# Substitutions in a minibinder against a Sphingobium DUF3168 protein

The starting design is a 66-residue minibinder that lays two helices across the strands and neighbouring loops of its target, a DUF3168 domain-containing protein from Sphingobium. All structures and binding effects are computed predictions, with no input from experiment.

Target sequence: MLETALVTRLADLAPQLYPGRAPTDYDTPAVIYNRLSTQMEDDLDGVGDMGWVVMQIDVYDPSYLAAKELAQDIRDHLAIWDDEQVHSVTFVNETDMVDETTEATLYRVMMTFLFFAAI

Starting design: MTEEERKERKIRILTEAAEIMLEILEQQAAELKANGEYTEAAYEKLLNKAINRPEDMIEKVKKVLQ

Computed backbone of the complex, before any changes:
């Protein structure tokens, strides 16, 4: 399952890695992943259970630099992923966002990736 | 699978990924416009990524196959 492989792949980078959304009492940096779509591929020769998966991976941190540095580390770690389960990872887009309150600022770096992987 | 077959397959995968990536970027730009969140700078940033990324991927694959 792609989500399990993703968690394993990013374990050393992202100790606070959550599906969907962070729990109410989360620590930063926090990394949130969401599968946005799955598209089955017609069989390529020799691979029967592959598909295209669009994954959103977000980094949250009170420090903009820390969020951007972790996002870069994630991009670099995923870019070279090429194995039996995940054949290719393509970085699509990164968008920086800020969630400001009167007293606190939380930066969000939103990334979109396209996976060709076993599903 | 032979190493040449693996490389050829990698090219096909990356080529298709580049095509899908362009579609995703165009859809994201359209959603920004539809939601009223569009700015000229945001649209141009997305478009520049769409134009430049597929060619970079294809060139990297070609170098691996030389």
């Amino acid at each position: 399952m792609l989500e399990t492989a993703l968690v394993t792949r990013l374990a050393d980078l992202a100790p606070q890695l959550y599906p969907g959304r962070a729990p109410t009492d989360y620590d930063t940096p926090a990394v949130i992943y969401n599968r946005l779509s799955t598209q089955m591929e017609d069989d390529l020769d020799g691979v029967g259970d592959m598909g295209w998966v669009v994954m959103q991976i977000d980094v949250y941190d009170p420090s903009y630099l820390a969020a951007k540095e972790l996002a870069q580390d994630i991009r670099d770690h995923l870019a070279i992923w090429d194995d039996e389960q995940v054949h290719s990872v393509t970085f699509v887009n990164e968008t920086d966002m800020v969630d400001e309150t009167t007293e606190a600022t939380l930066y969000r770096v939103m990334m979109t990736f396209l996976f060709f992987a076993a599903i | 699978m032979t190493e040449e077959e693996r490389k050829e397959r990698k090219i096909r995968i990356l080529t298709e990924a580049a095509e899908i990536m362009l579609e995703i970027l165009e859809q994201q730009a359209a959603e920004l416009k539809a939601n009223g969140e569009y700015t000229e700078a945001a649209y141009e940033k997305l478009l520049n990524k769409a134009i430049n990324r597929p060619e970079d991927m294809i060139e990297k694959v070609k170098k691996v196959l030389q």

Helix 1 supplies most of the interface. Its Ile13, Ala17, Ile20, Met21, Ile24 and Leu25 cover a hydrophobic patch formed by target Trp52, Val54, Val92, Leu114 and Phe116. On helix 2, binder Lys49 hydrogen-bonds to target Asn93, and binder Arg53 to the backbone of target Phe91.

Each variant is built on and compared with the working design, the best obtained up to that point. Target residues are marked as such; all others belong to the binder.

## 1. Position 20

The substitution p.Ile20Lys is predicted to be deleterious. Ile20 rests against target Trp52 and Leu114, whereas the lysine variant cannot be placed reliably. A charged group probably suits this nonpolar surface poorly, and the starting design is retained.

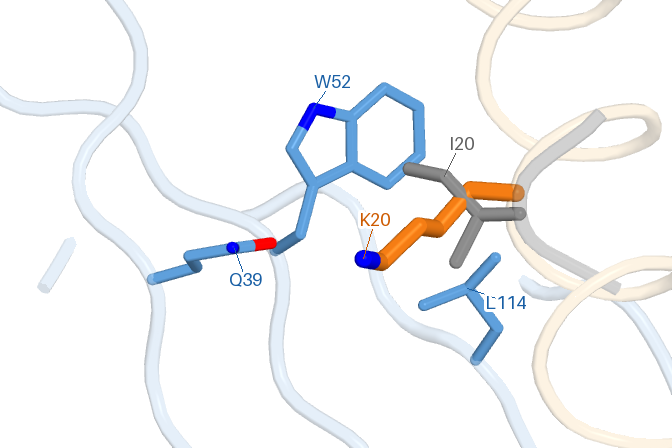
The p.Ile20Lys variant is overlaid on the earlier pose, with the old side chain gray, the new one orange, and target Gln39, Trp52 and Leu114 blue. Only one of the repeated predictions is pictured each time, with dashes for its possible hydrogen bonds; the text follows the consensus of the predictions, so the two can differ.

## 2. Position 49

The charge reversal p.Lys49Asp is predicted to be strongly beneficial and enters the working design. Aspartate keeps the hydrogen bond to target Asn93 and also fits closely against it. Elsewhere, Lys45 gains a hydrogen bond to the target Glu94 backbone, while Arg9 forms a salt bridge with target Asp45 and a hydrogen bond to target His87. The shorter side chain may let both helices settle better.

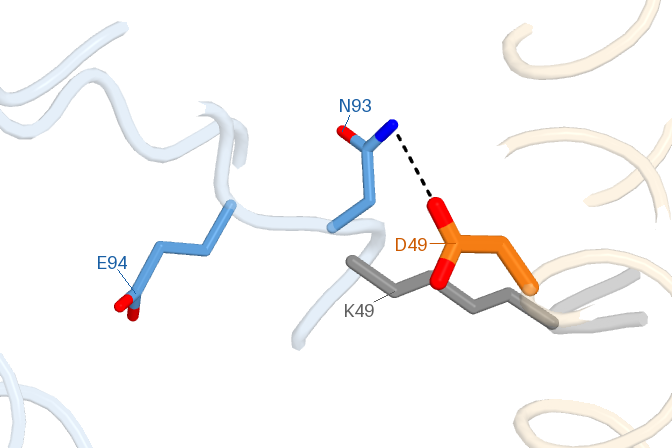
The p.Lys49Asp site is shown with target Asn93 and Glu94.

## 3. Position 49

Exchanging acid for amide, p.Asp49Asn, is predicted to be strongly deleterious. Asparagine still touches target Asn93 but loses the hydrogen bond. Because the two side chains are similar in size, the carboxylate itself appears to matter.

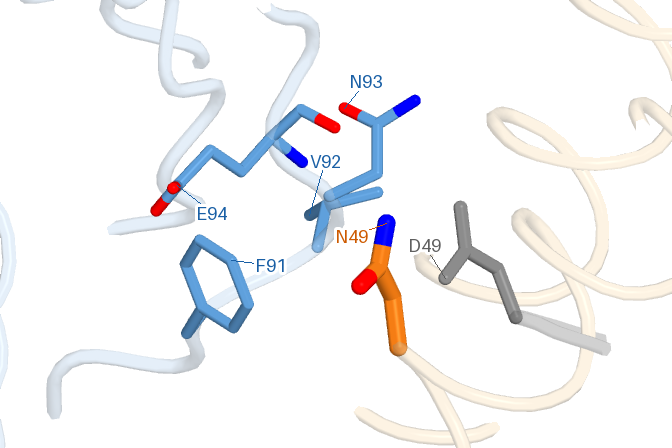
Target Phe91, Val92, Asn93 and Glu94 are drawn beside p.Asp49Asn.

## 4. Position 9

The variant p.Arg9Met is predicted to be deleterious. Methionine leans on target Leu44 but gives up the salt bridge to target Asp45 and the hydrogen bond to target His87. Nonpolar contact seems a poor exchange for these polar links.

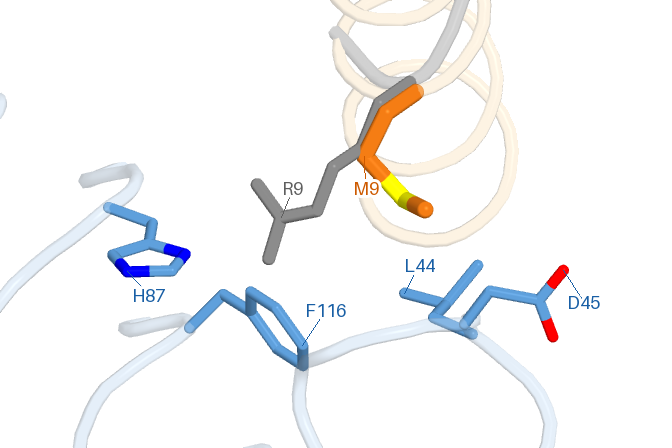
The p.Arg9Met site appears with target Leu44, Asp45, His87 and Phe116.

## 5. Positions 9, 16 and 49

Together, p.Arg9Lys, p.Glu16Tyr and p.Asp49Ser are predicted to be strongly deleterious. Tyr16 lies against target Leu44 and Trp52, but Lys9 and Ser49 only graze the surface, without their predecessors' polar bonds. Hydrogen bonds from Gln28 to target Thr112 and from Lys45 to target Glu94 also disappear. These losses plausibly outweigh the added packing, although no substitution can be singled out.

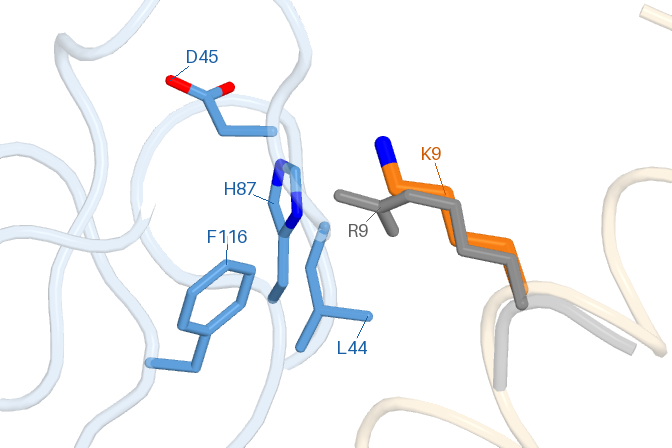
The substitution p.Arg9Lys is shown near target Leu44, Asp45, His87 and Phe116.

## 6. Positions 16, 20 and 46

The combination of p.Glu16Ala, p.Ile20Leu and p.Leu46Glu is predicted to be strongly deleterious. Ala16 and Leu20 preserve contact with target Trp52, and position 46 remains at the fringe of target Asn93. Asp49, however, loses its hydrogen bond to that asparagine, perhaps disturbed by a new negative charge one helical turn away.

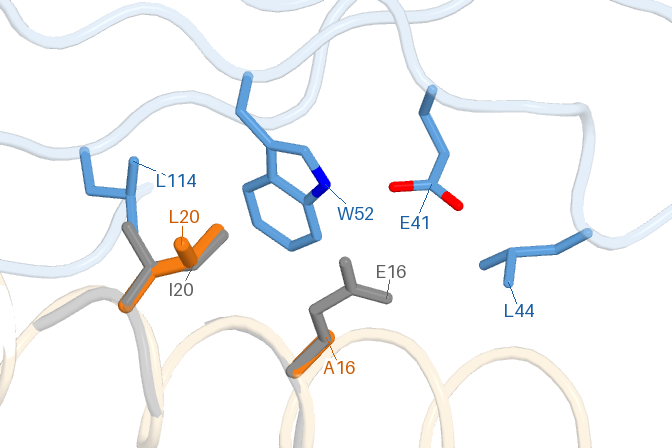
Target Glu41, Leu44, Trp52 and Leu114 accompany p.Ile20Leu and p.Glu16Ala.

## 7. Position 16

On its own, p.Glu16Asn is predicted to be strongly deleterious. Glu16 contacts target Trp52 while lying near the like charge of target Glu41, yet the neutral replacement yields no dependable binding mode. Removing the repulsion is evidently insufficient; asparagine's short reach and low helix propensity may be responsible.

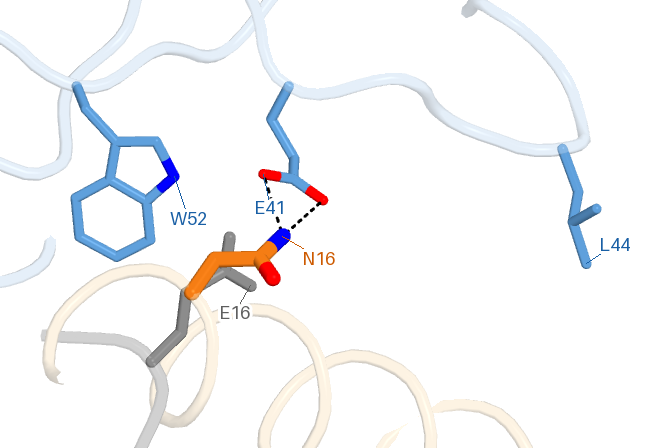
The p.Glu16Asn site is drawn with target Glu41, Leu44 and Trp52.

## 8. Positions 13 and 24

Pairing p.Ile13Leu with p.Ile24Leu is predicted to be strongly deleterious. In the working design, Ile13 meets target Phe116 and Ile24 nestles among target Val54, Val92 and Leu114; the variant's placement is uncertain. Leucine is an isomer of isoleucine, so shape probably matters at one or both sites.

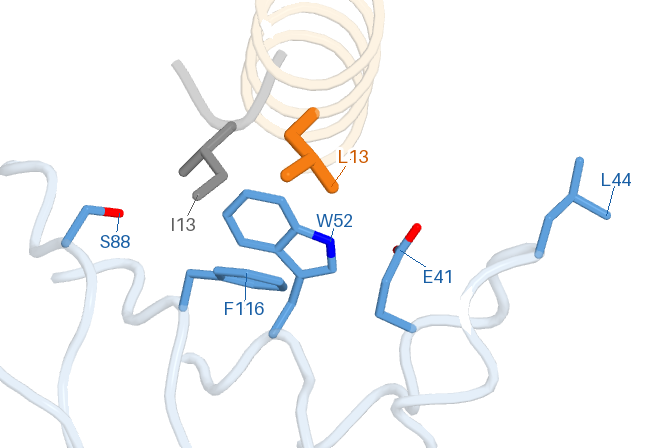
The substitution p.Ile13Leu appears with target Glu41, Leu44, Trp52, Ser88 and Phe116.

## 9. Positions 16 and 21

The variant carrying p.Glu16Lys and p.Met21Ala is predicted to be beneficial and becomes the working design. Lys16 stays against target Trp52 and replaces the like-charge pairing with a salt bridge to target Glu41. Ala21 largely withdraws from target Val92, while Arg53 gains hydrogen bonds to the backbone of target Phe91 and Val92. Gln28 loses its bond to target Thr112, and Met57 leaves target Thr90. Charge complementarity is a plausible contributor, but this variant does not separate the substitutions.

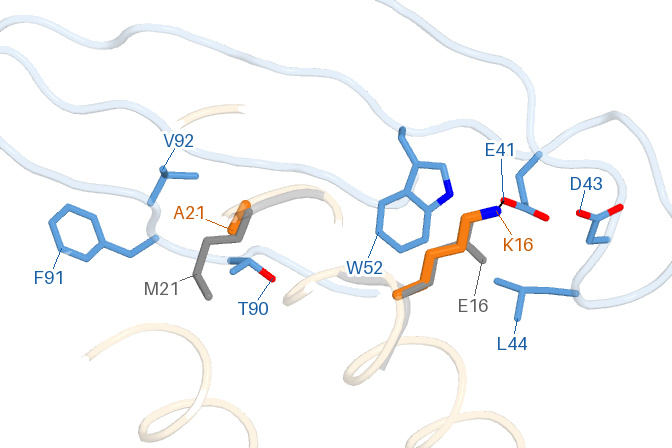
Both p.Glu16Lys and p.Met21Ala are shown, with target residues including Glu41, Trp52, Thr90 and Val92.

## 10. Position 49

Introducing p.Asp49Thr is predicted to be strongly deleterious. Threonine retains the hydrogen bond to target Asn93 and adds packing and a backbone hydrogen bond with target Glu94. The binder shifts, however, breaking the bonds from Lys45 to target Glu94 and from Arg53 to target Phe91. Local gains apparently come at the expense of the wider fit.

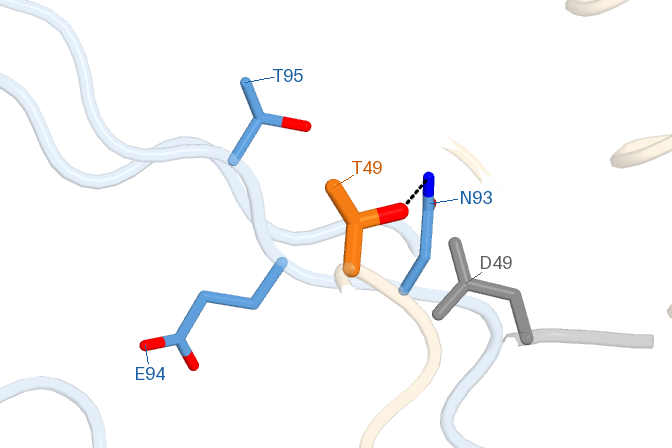
The earlier binder is overlaid on the p.Asp49Thr pose beside target Asn93, Glu94 and Thr95.

## 11. Positions 28 and 45

Jointly, p.Gln28Leu and p.Lys45Tyr are predicted to be strongly deleterious. Leu28 touches target Asn93 but cannot reproduce glutamine's hydrogen bond, and Tyr45 finds no stable partner in place of target Glu94. Asp49 also disengages from target Asn93, suggesting that the polar contacts here depend on one another.

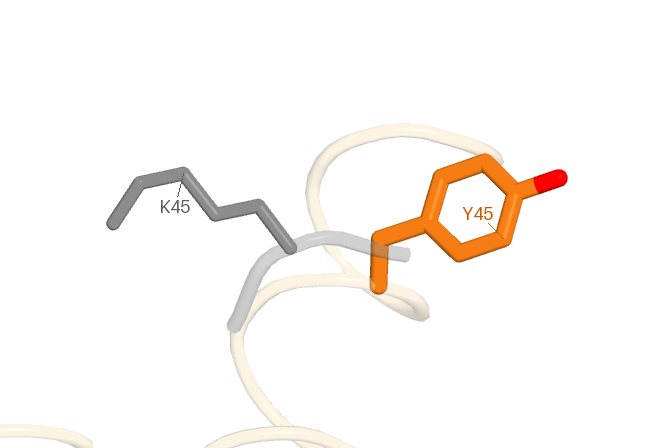
The earlier binder is overlaid on the new pose at p.Lys45Tyr, with no target residue near enough to draw.

## 12. Positions 17 and 20

Combining p.Ala17Leu with p.Ile20Val is predicted to be strongly deleterious. Both original residues sit against target Trp52, and the variant gives no reliable complex. Leucine might crowd the ring or valine might leave a gap, but there are no trustworthy contacts to settle this.

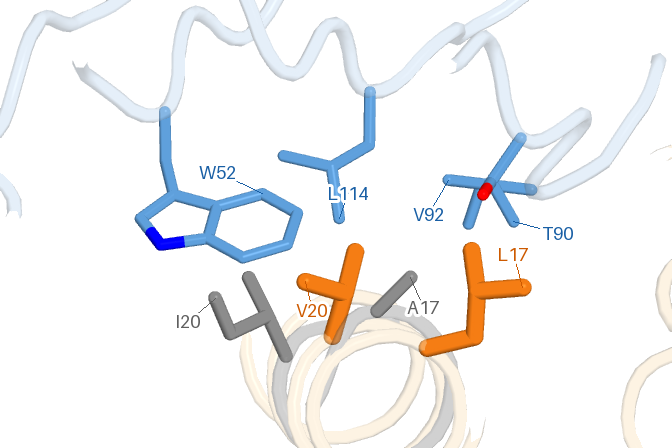
The variant with p.Ala17Leu and p.Ile20Val is overlaid on the earlier pose near target Trp52, Thr90, Val92 and Leu114.

## 13. Position 53

The substitution p.Arg53Leu is predicted to be beneficial and is carried forward. Leucine only brushes target Phe91 and Val92, abandoning arginine's hydrogen bonds to their backbone. Meanwhile, Ala21 settles onto target Val92 and Gln28 regains its bond to target Thr112. Removing the long side chain may allow helix 1 to seat more closely.

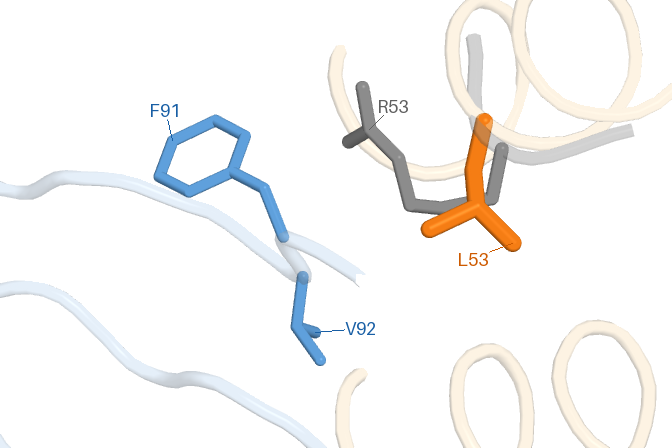
Target Phe91 and Val92 are shown beside p.Arg53Leu.

## 14. Positions 13 and 28

The pair p.Ile13Met and p.Gln28Asn is predicted to be deleterious. Met13 keeps contact with target Phe116 and also reaches target Leu44, Trp52 and Ser88. The shorter Asn28 loses the hydrogen bonds to target Asn93 and Thr112, and Arg9 trades its salt bridge and its bond to target His87 for a bond to the target Asp45 backbone. Broader packing does not appear to compensate.

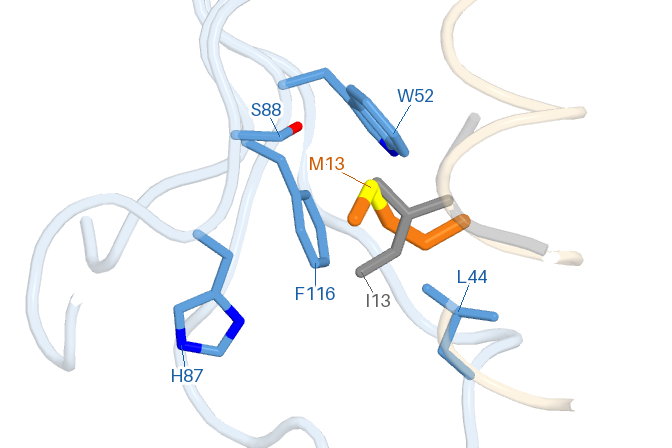
The p.Ile13Met site appears among target Leu44, Trp52, His87, Ser88 and Phe116.

## 15. Positions 13 and 25

A variant with p.Ile13Thr and p.Leu25Phe is predicted to be strongly deleterious. Both positions keep their partners, and Thr13 adds target Trp52, but Arg9 loses its polar links to target Asp45 and His87. That loss, a hydroxyl among aromatic rings, or extra bulk at position 25 could each contribute.

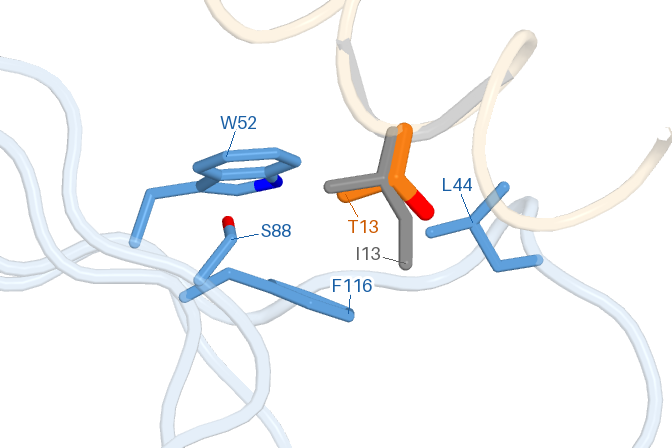
Target Leu44, Trp52, Ser88 and Phe116 are drawn around p.Ile13Thr.

## 16. Position 21

The reversion p.Ala21Met is predicted to be deleterious. Methionine touches target Thr90 as well as target Val92, so lost contact does not explain the result. This isolated comparison favors alanine in the working design, possibly because space against the strand is limited.

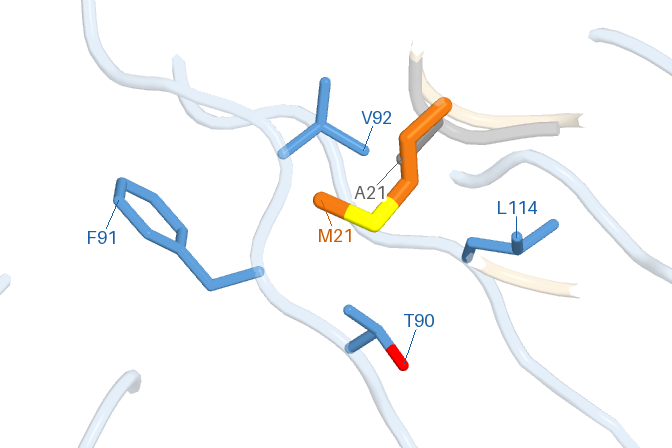
The p.Ala21Met site is shown with target Thr90, Phe91, Val92 and Leu114.

## 17. Positions 17, 44 and 53

Together, p.Ala17Glu, p.Glu44Lys and p.Leu53Val are predicted to be beneficial, and all enter the working design. Glu17 keeps contact with target Trp52, extends to target Thr90 and Leu114, and hydrogen-bonds to target Ser88. Position 44 has no persistent contact before or after, and Val53 merely skims target Val92. Lys60 moves its hydrogen bond from the target Val89 backbone to target Thr90. The source of the gain is unresolved.

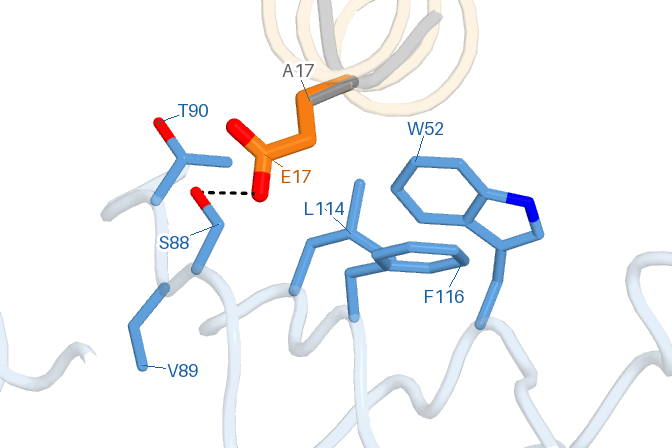
The substitution p.Ala17Glu appears with target Trp52, Ser88, Val89, Thr90, Leu114 and Phe116.

## 18. Positions 49 and 53

Coupling p.Asp49Asn with p.Val53Leu is predicted to be strongly deleterious. Asn49 hydrogen-bonds to target Asn93 and the target Val92 backbone, Leu53 stays peripheral, and Glu17 gains bonds to target Thr90. Contacts are lost between Arg9 and target His87, Ala21 and target Val92, and Lys45 and target Thr95. Variant 3 points to the missing carboxylate as a likely cause.

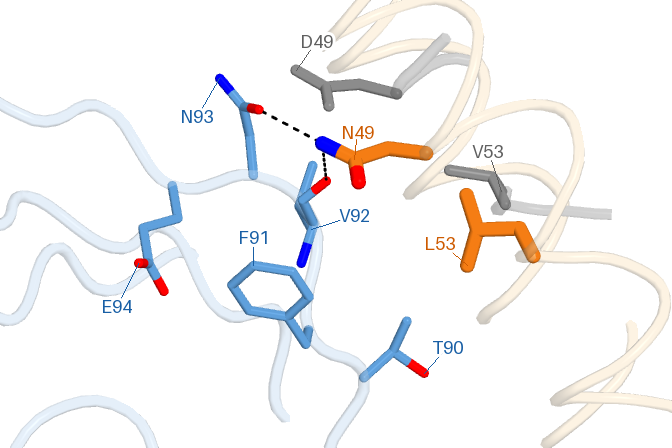
Both p.Asp49Asn and p.Val53Leu are drawn along target Thr90 to Glu94.

## 19. Positions 17 and 60

The combination of p.Glu17Ala and p.Lys60Arg is predicted to be beneficial and is adopted. Ala17 retains only the contact with target Trp52. Arg60 replaces lysine's bond to target Thr90 with hydrogen bonds to the backbone of target Ala79 and Val89. A guanidinium group is well suited to bridging carbonyls, although neither substitution is tested alone.

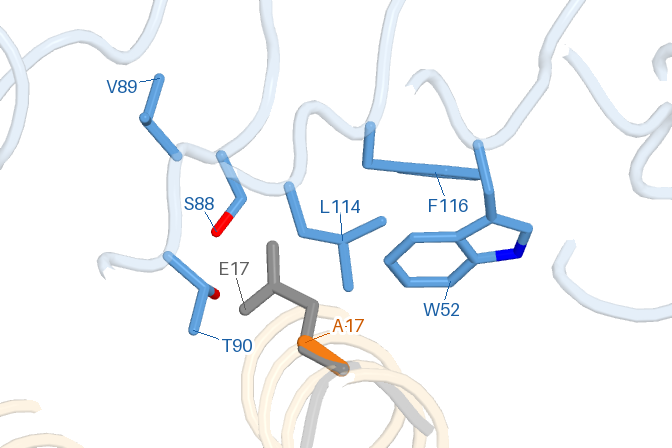
The p.Glu17Ala site is shown with target Trp52, Ser88, Val89, Thr90, Leu114 and Phe116.

## The final design and what the target favors

Variant 19 is the best design overall, with a confidently modelled interface and a large predicted improvement over the start. Its net substitutions are p.Glu16Lys, p.Met21Ala, p.Glu44Lys, p.Lys49Asp, p.Arg53Val and p.Lys60Arg.

Final design: MTEEERKERKIRILTKAAEIALEILEQQAAELKANGEYTEAAYKKLLNDAINVPEDMIERVKKVLQ

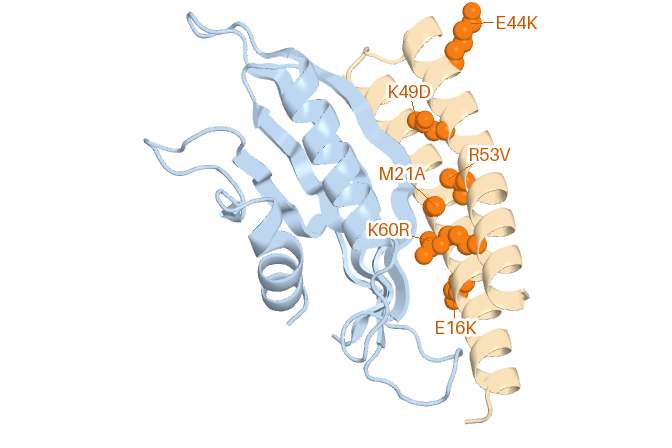
The final complex has the target in pale blue and the binder in pale orange, with side chains that differ from the start as orange spheres.

The predictions favor a closely fitted hydrophobic face on helix 1. Isoleucines at 13, 20 and 24, together with Leu25, cover the patch around target Trp52, Val92, Leu114 and Phe116. Alanine is preferred to methionine at 21, while position 17 accommodates alanine or glutamate.

Around this core, they favor matched polar partners. The clearest preference is for aspartate at 49, facing target Asn93 and flanked by hydrogen bonds from Gln28 and Lys45. Arg9, Lys10 and Lys16 pair with target Asp45, Asp82 and Glu41, respectively, and Arg60 engages the target backbone. Position 53 does well with a modest nonpolar side chain that makes little contact.

The predictions argue against lysine at 20, asparagine at 16, and replacing Arg9 or Asp49. Reshaping the core isoleucines or removing Gln28 also appears unfavorable, though that evidence comes from combined substitutions. Extra contacts at one position are generally not favored when they disrupt the polar anchors at either end of the interface.